# Nanobody substitutions at the β-sheet surface of a DUF6314 protein

A site built mostly from β-strands poses a mixed chemical problem: a binder must cover apolar side chains while accommodating the polar groups and backbone among them. The target here, a DUF6314 domain-containing protein from Cryptosporangium, presented such a site to a 116-residue nanobody. All structures and binding effects were computed rather than measured.

Target sequence: MNPYDLVGEWELARRVVDQATGVHGRVSGDLRVSAETEGLVFAESGVLLWEGHRLPVSRVSRLRSVDGEWWMLFEDGRPFHPWRPGVPVVHPCGADTYDGLVDVDQDGRRMRTLWDVHGPAKSQRLITRFTRRGGFRQIG

Starting nanobody: EVQLVESGGGLVQPGRSLTLSCAASGFTWWIYSRGWYRQAPGKQRELVAAIAGDKTRYADSVKGRFTISRDNAKNSIYLQMNSLRPEDTALYYCAAIIFAGMIDYWGQGTQVTVSS

Computed backbone of the complex, before any changes:
């Protein structure tokens, strides 16, 4: 699948579990995928519900082709992981390890990510679902 | 190394203003949300204000008096505190939420005391 097919607006739903404490949180919000000169921008925005708190959250990532291979980058351009839907990826970050899997449905209307984060002070699982926003646009 | 360093606390009279600052290092590429929390003696730590992208949230007790802002070039957030009251007296903490959607990092805090 061509990554540019992901351009558009997406509904975001994420579940976060702290595996050491059993505490969990949920994020609901939006992902906007837009094209720029050298690739794509993934802009997440939403609200985290965690232990009775409602917190605004946002994150920007960039998807760029480097030597014929697509890479997800952090906002500042440092590499996060290769873009390989269906194939496990790993990102070491200091003393932590982030094990990830990205799944994109064949019709390009749903994406899922799973991240397991492990380190001396954390053990967390994140399950995120993205669904195209298109109810009103399906009519047009 | 991830660090959050608060500054700007002090002793002030009721009705006056203070600006708190929090400089962050080591995680500019991971900022999911940042905010200010406070803890008065004998009370639980409470949210004061949070910011993510262009969205903000305030505790009801500070709406209209406090303003959170950010300066991405300095990797900092600020809390402008106007019309301070004795009940605003607390240790104020900067906090950051990174990848997992939970608060991962806390500063050591800066004391604000509002008293005649």

Numbering is sequential along each chain and follows no antibody scheme. Residues belong to the binder unless assigned to the target. Each mutant was compared with the parent sequence, meaning the best design at that point.

## The binding loops and the target's central strand segment

I97→L altered a CDR3 residue that only grazed target L48 and L55. In silico, the mutant's affinity was on par with that of the parent sequence, which was retained. L97 lay loosely against target L48 and V57, and I103 lost contact with target W50. This marginal position apparently accepted either aliphatic shape.

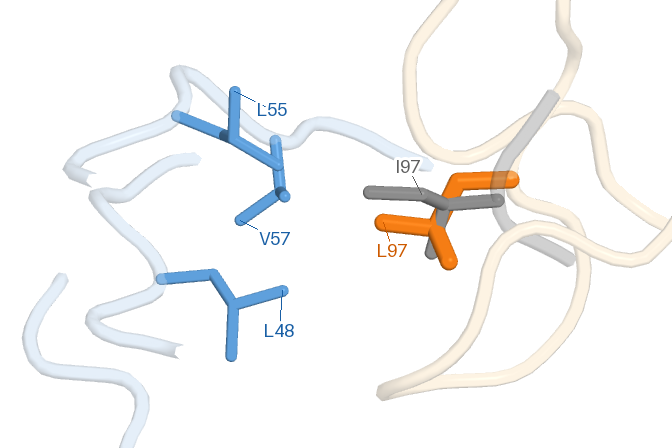
I97→L beside target L48, L55 and V57, with the old side chain in gray, the new one in orange and target residues in blue. Throughout, dashed lines are the polar contacts of just the one model drawn; the text counts only contacts that most of the models share.

A52→V/F99→Y changed a CDR2 alanine resting on target P56 and V57 and a CDR3 ring lying among target F80, Y98, W115, V117 and L126. There was reason to expect weaker binding. The mutant could not be placed reliably on the target. Extra bulk at 52 or a hydroxyl in apolar surroundings at 99 could have been responsible.

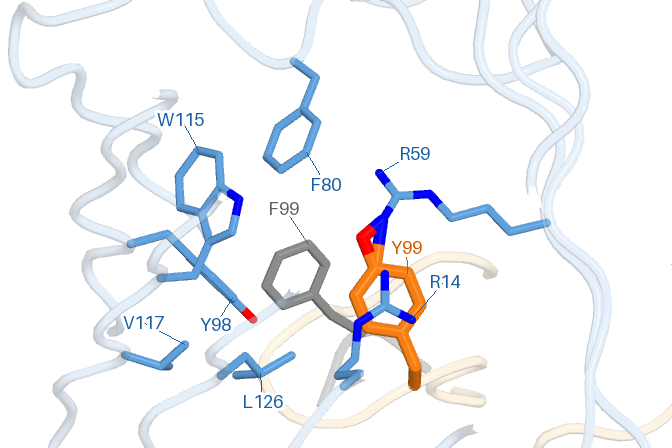
F99→Y with target F80, Y98, W115, V117 and L126.

S33→D/F99→W enlarged the same ring and replaced a CDR1 serine that hydrogen-bonded to the backbone of target P56 and touched target V57. The mutant was predicted to bind worse, and no dependable binding geometry emerged. Aspartate may have been a poor partner for the backbone, or the indole too large.

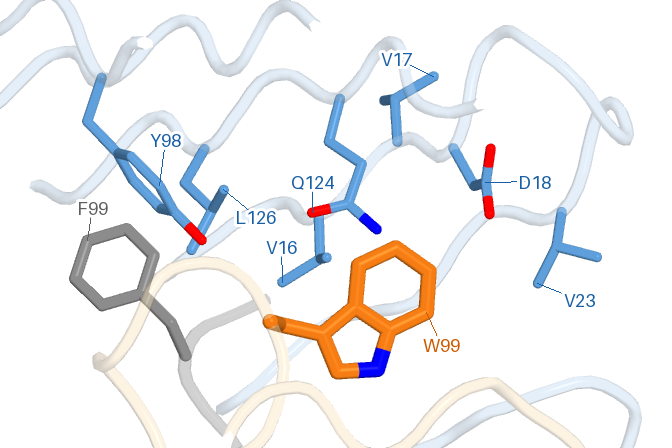
F99→W with target V16, Y98, Q124 and L126.

R57→D reversed the charge of a CDR2 arginine that lay against target R54 and P56 and hydrogen-bonded to the backbone of the former. With aspartate swapped in, the nanobody became a far stronger predicted binder, and this mutant became the parent sequence. D57 kept only the contact with target P56. Elsewhere, F27 gained packing on target C93, W30 on target H91 and Y32 on target E44, while W29 left target C93 and G53 lost its backbone hydrogen bond to target S58. Relief of repulsion between the neighboring arginines was the likeliest explanation, since no salt bridge to D57 appeared.

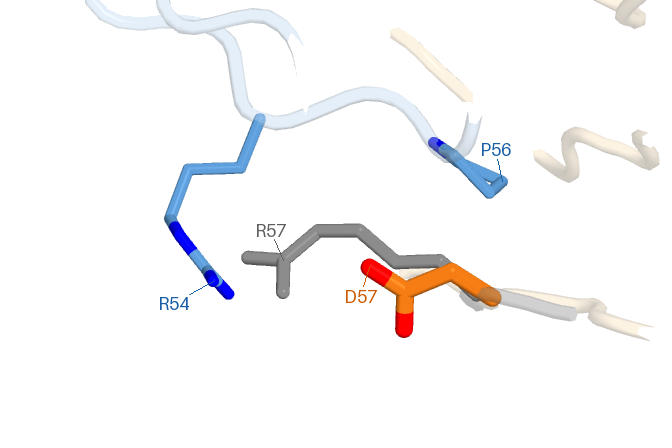
R57→D with target R54 and P56.

## CDR1 and CDR3 around target R14 and R59

W29→L/G101→Y replaced a CDR1 tryptophan lying on target F74, D76 and R78 and a CDR3 glycine skirting target V16, L48, Q124 and L126. Carrying both substitutions, the modelled complex appeared less stable than that of the parent sequence. L29 reached only target F74, whereas Y101 hydrogen-bonded to target R14 and R59 and packed against target R14, V16, V27 and L126. G53 regained its hydrogen bond, but F27, W30 and Y32 each lost some packing. The losses across CDR1 may have outweighed the new contacts.

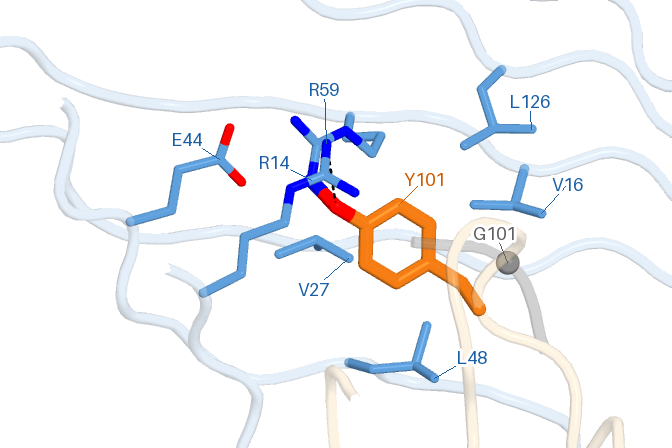
G101→Y with target R14, V16, V27, R59 and L126.

Y32→Q/F99→Q removed two rings. Y32 had hydrogen-bonded to target R14 and E44, paired backbone to backbone with target S58, and lain along target V57 to R59. F99 had supplemented its apolar contacts with packing and a backbone hydrogen bond to target R59. The result was a looser predicted binder than the parent sequence. Q32 kept the backbone pairing and touched target R59, while Q99 hydrogen-bonded to that arginine and touched target Y98. Flexible amides probably could not replace the broad surfaces of the rings.

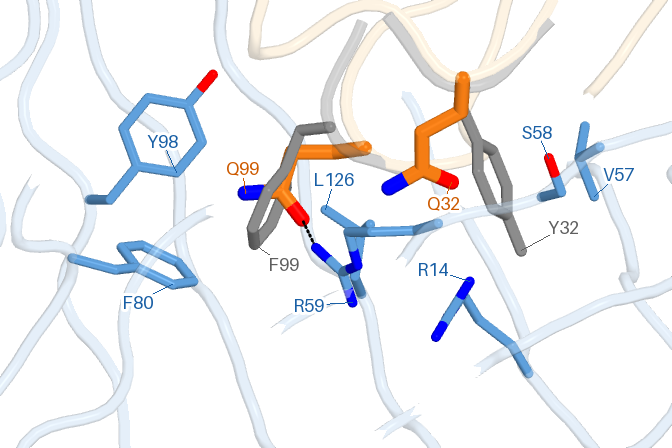
Y32→Q/F99→Q with target R14, S58, R59, F80 and Y98.

Y32→W exchanged the phenol that bridged target R14 and E44 for an indole. Computed affinity declined relative to the parent sequence. W32 packed against target R14, V27 and V57 to R59, but lacked the tyrosine's hydrogen bonds, including the backbone pairing. The bond from F99 to target R59 and a salt bridge from D104 to target K122 also disappeared. A larger ring seemed a poor trade for well-placed polar contacts.

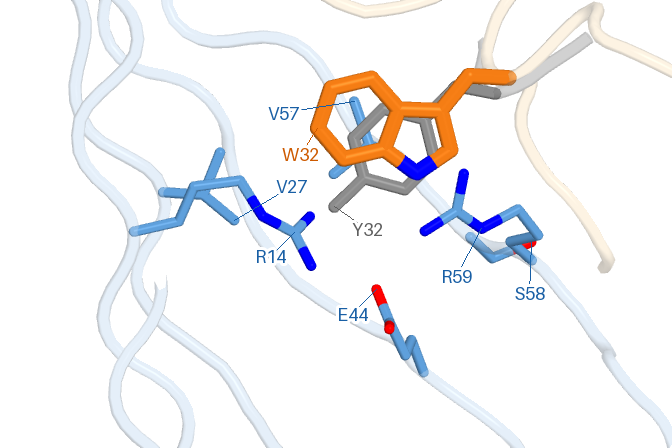
Y32→W with target R14, V27, E44, S58 and R59.

G101→I/M102→F enlarged the lightly engaged CDR3 glycine and replaced a methionine that stretched across target V16, V17, D18, V23, H24 and W50. The pair was expected to weaken binding. I101 met target V16, while F102 retained only target D18, V23 and W50. A rigid ring may have followed this surface less well than methionine, or the loop may have needed glycine's backbone freedom.

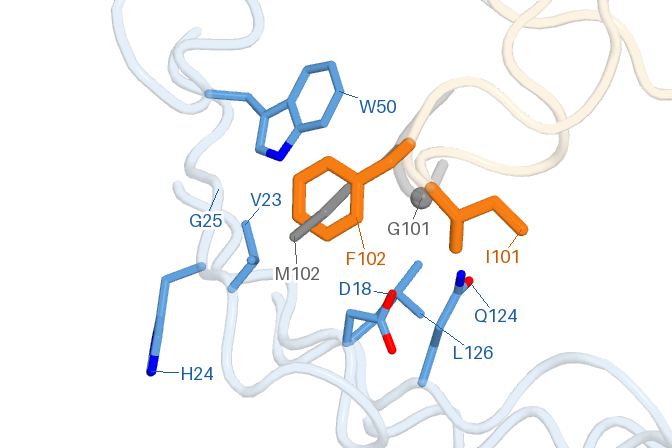
G101→I/M102→F with target D18, V23, H24, W50 and L126.

F99→S, on its own, withdrew the ring from target R59 and the apolar cluster around target Y98. The mutant was predicted to bind worse. S99 hydrogen-bonded to target Q124 but reproduced none of the ring's packing, and W30 exchanged its contacts with target H91 and Y98 for target R59. The new polar contact probably did not repay the loss of buried apolar surface.

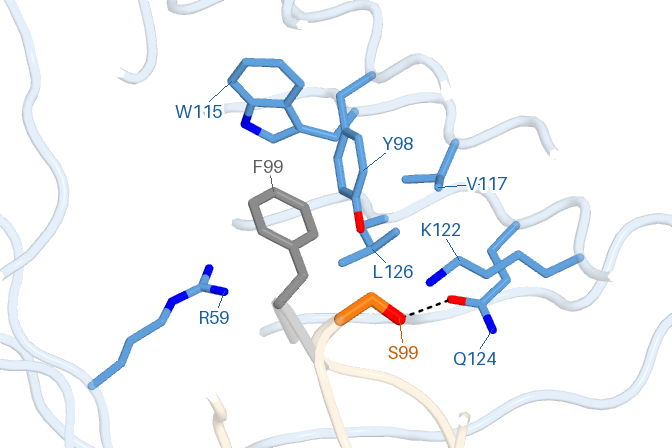
F99→S with target Y98, W115, V117, Q124 and L126.

Y32→F deleted only the hydroxyl directed at target R14 and E44. With phenylalanine in place, the nanobody ended up a weaker predicted binder. F32 still lay along target V57 to R59 and kept the backbone pairing, but the side-chain hydrogen bonds were gone. Together with the tryptophan mutant, this suggested that an aromatic ring alone was insufficient here.

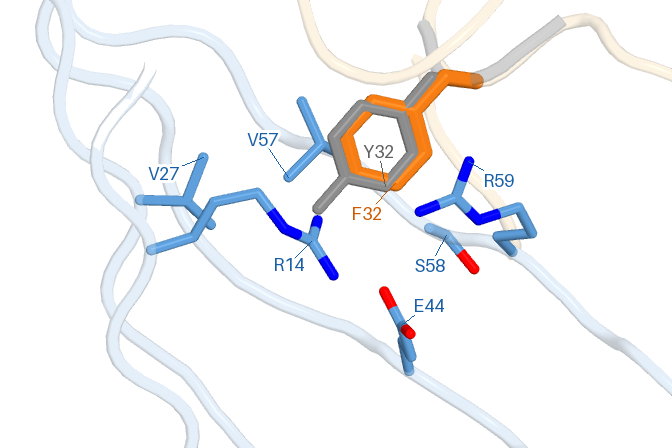
Y32→F with target R14, E44, V57, S58 and R59.

## The target's aromatic cluster and the backbone at target P56

W30→S truncated a CDR1 tryptophan that contacted target F74, F80, H91, C93 and Y98. With this substitution, the modelled complex appeared less stable. S30 merely brushed target R59, V60 and F74, although W29 picked up target C93. Serine was presumably too small and polar to cover this largely aromatic patch.

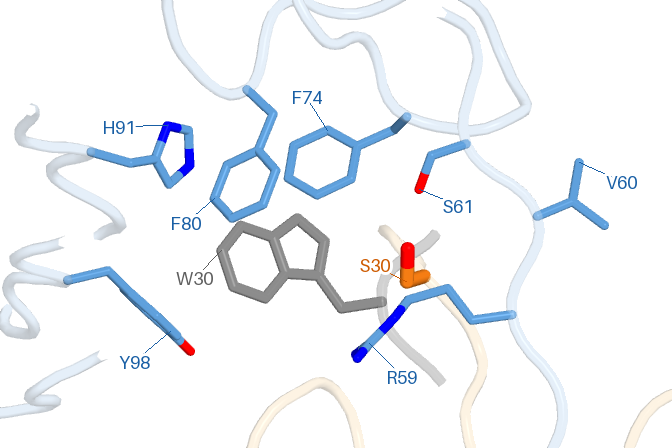
W30→S with target F74, F80, H91 and Y98.

F99→A left a methyl group in place of the side chain that had reached target F80, Y98, W115, V117 and L126. The resulting nanobody was computed to bind more loosely than the parent sequence. A99 preserved the backbone hydrogen bond to target R59 but none of the packing. As with serine, the cost seemed to lie in the missing ring.

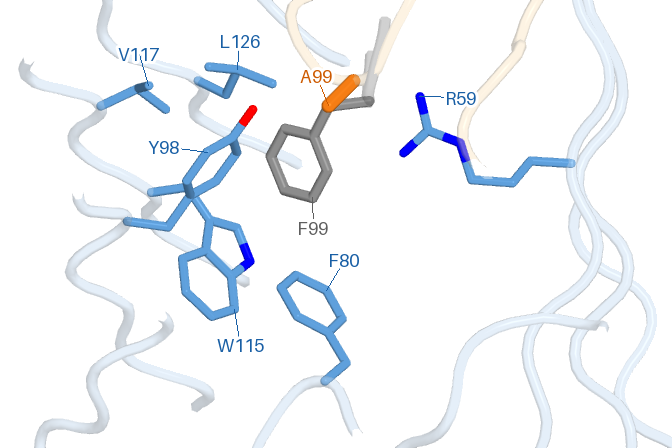
F99→A with target R59, F80, Y98, W115 and L126.

I51→L/F99→I combined an aliphatic replacement for that ring with a change to a CDR2 residue in glancing contact with target P56. In silico, affinity fell far below that of the parent sequence. No trustworthy pose was obtained, so contacts could not explain the size of the drop. A β-branched residue may have fitted poorly at 99, or leucine may have disturbed CDR2.

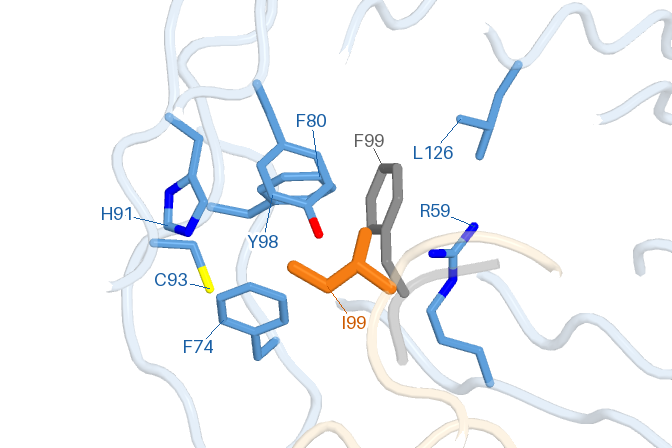
F99→I with target R59, F80, Y98 and L126.

S33→K put a long cation where serine had touched target V57 and hydrogen-bonded to the backbone of target P56. There was reason to expect much weaker binding, and the mutant's position on the target was uncertain. Lysine probably could not fit where a short hydroxyl side chain had approached the strand so closely.

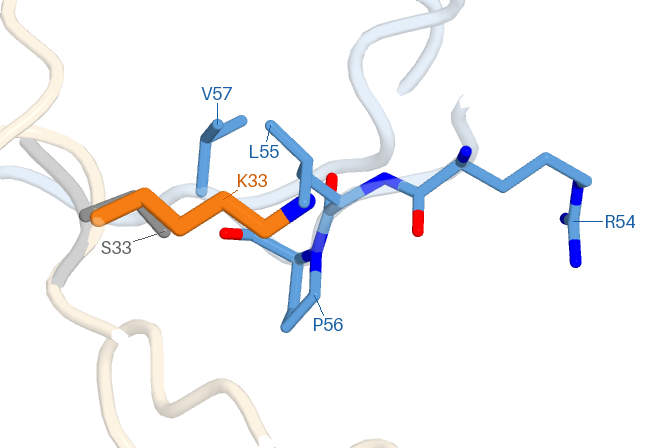
S33→K laid onto the pose of the parent sequence, with target R54, L55, P56 and V57.

## The flanks of the interface

F27→S/D104→S removed a CDR1 ring resting on target C93 and G94 and a CDR3 carboxylate that formed a salt bridge with target K122 and a hydrogen bond with target Q124. The mutant was predicted to bind better and became the parent sequence. Neither serine made a lasting target contact. However, G101 gained a backbone hydrogen bond to target Q124, and I103 moved from target W50 to target K122. F99 lost its hydrogen bond to target R59, and M102 left target V17. CDR3 may have settled more favorably, but the contacts did not clearly explain the gain, and neither substitution was tested alone.

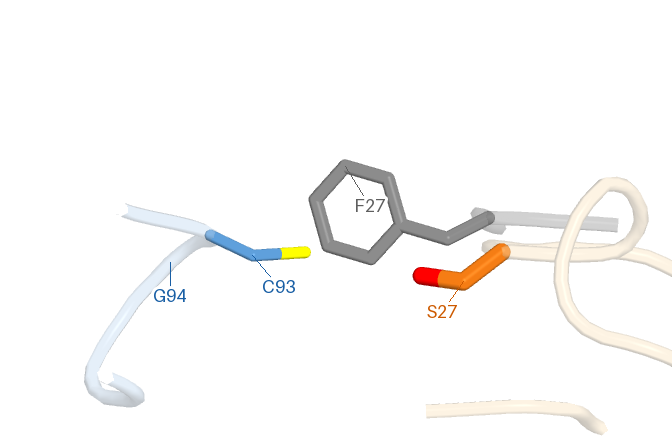
F27→S with target C93 and G94.

W29→S/A52→S replaced the tryptophan, now lying on target F74 and R78, and the alanine set against target P56, V57 and S58. Carrying these serines, the modelled complex appeared far less stable, and its geometry could not be established with confidence. Loss of the indole surface, a hydroxyl forced against the strand, or both could have contributed.

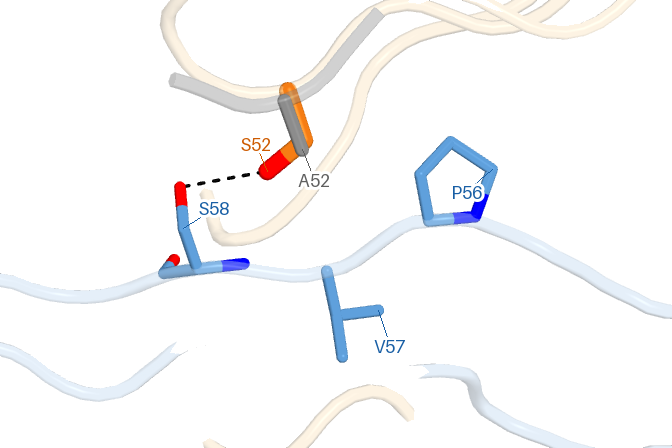
A52→S with target P56, V57 and S58.

I97→R introduced a charge where isoleucine had lightly touched target L48 and L55. This produced a far looser predicted binder than the parent sequence. R97 packed against target L55, but the nanobody shifted, separating A52 from target S58 and breaking the hydrogen bond from G101 to target Q124. Since leucine had been tolerated, arginine's charge or length probably conflicted with these apolar surroundings.

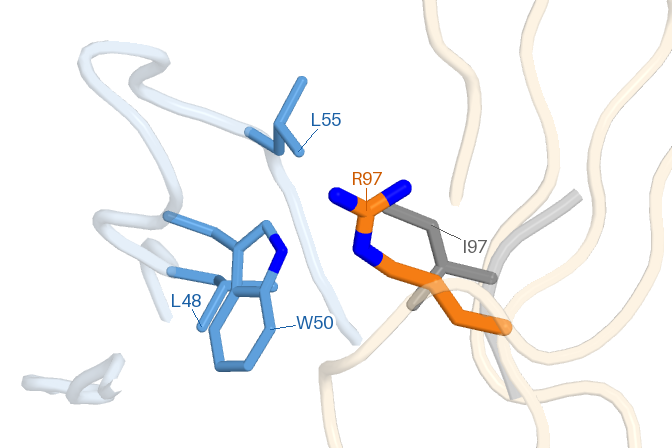
I97→R with target L48, W50 and L55.

W29→F reduced the indole on target F74 and R78 to a phenyl ring. Computed affinity declined steeply relative to the parent sequence. F29 kept those neighbors and added target D76, so the local contacts did not explain the loss. In CDR3, F99 regained target V117 and its hydrogen bond to target R59, while G101 lost its bond to target Q124 and I103 left target K122. The larger ring may have helped position the nanobody as a whole.

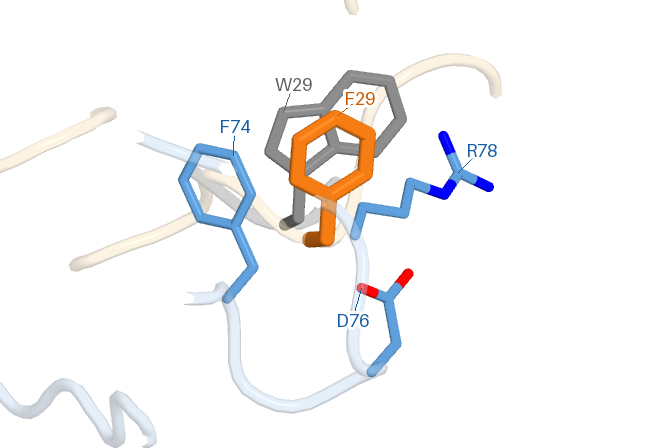
W29→F with target F74, D76 and R78.

## The interface as a whole

The best design carried F27→S/R57→D/D104→S. It had a confidently modelled interface and was predicted to bind far better than the starting nanobody.

Final sequence: EVQLVESGGGLVQPGRSLTLSCAASGSTWWIYSRGWYRQAPGKQRELVAAIAGDKTDYADSVKGRFTISRDNAKNSIYLQMNSLRPEDTALYYCAAIIFAGMISYWGQGTQVTVSS

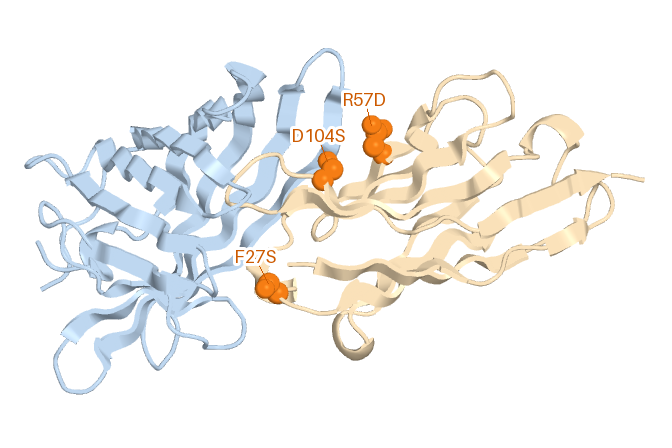
The final complex, with the target in pale blue, the binder in pale orange and the side chains that differ from the start as orange spheres.

The predictions favored an interface carried by specific aromatic residues: tryptophan at 29 against target F74 and R78, tryptophan at 30 over the aromatic cluster, and tyrosine at 32 with its hydroxyl reaching target R14 and E44. They also favored phenylalanine at 99, which in the final model lay against target R14, R59 and L126. Along the target strand, the preference was for a small hydrogen-bonding serine at 33, aspartate over arginine at 57, and an aliphatic residue at 97. Serines at 27 and 104 were favored as a pair, and the case for keeping A52, G101 and M102 likewise rested only on double mutants.

The predictions argued against positive charge beside target R54, long cationic side chains at 33 or 97, and shrinking or exchanging the rings at 29, 30, 32 and 99, even when the replacement offered new contacts of its own.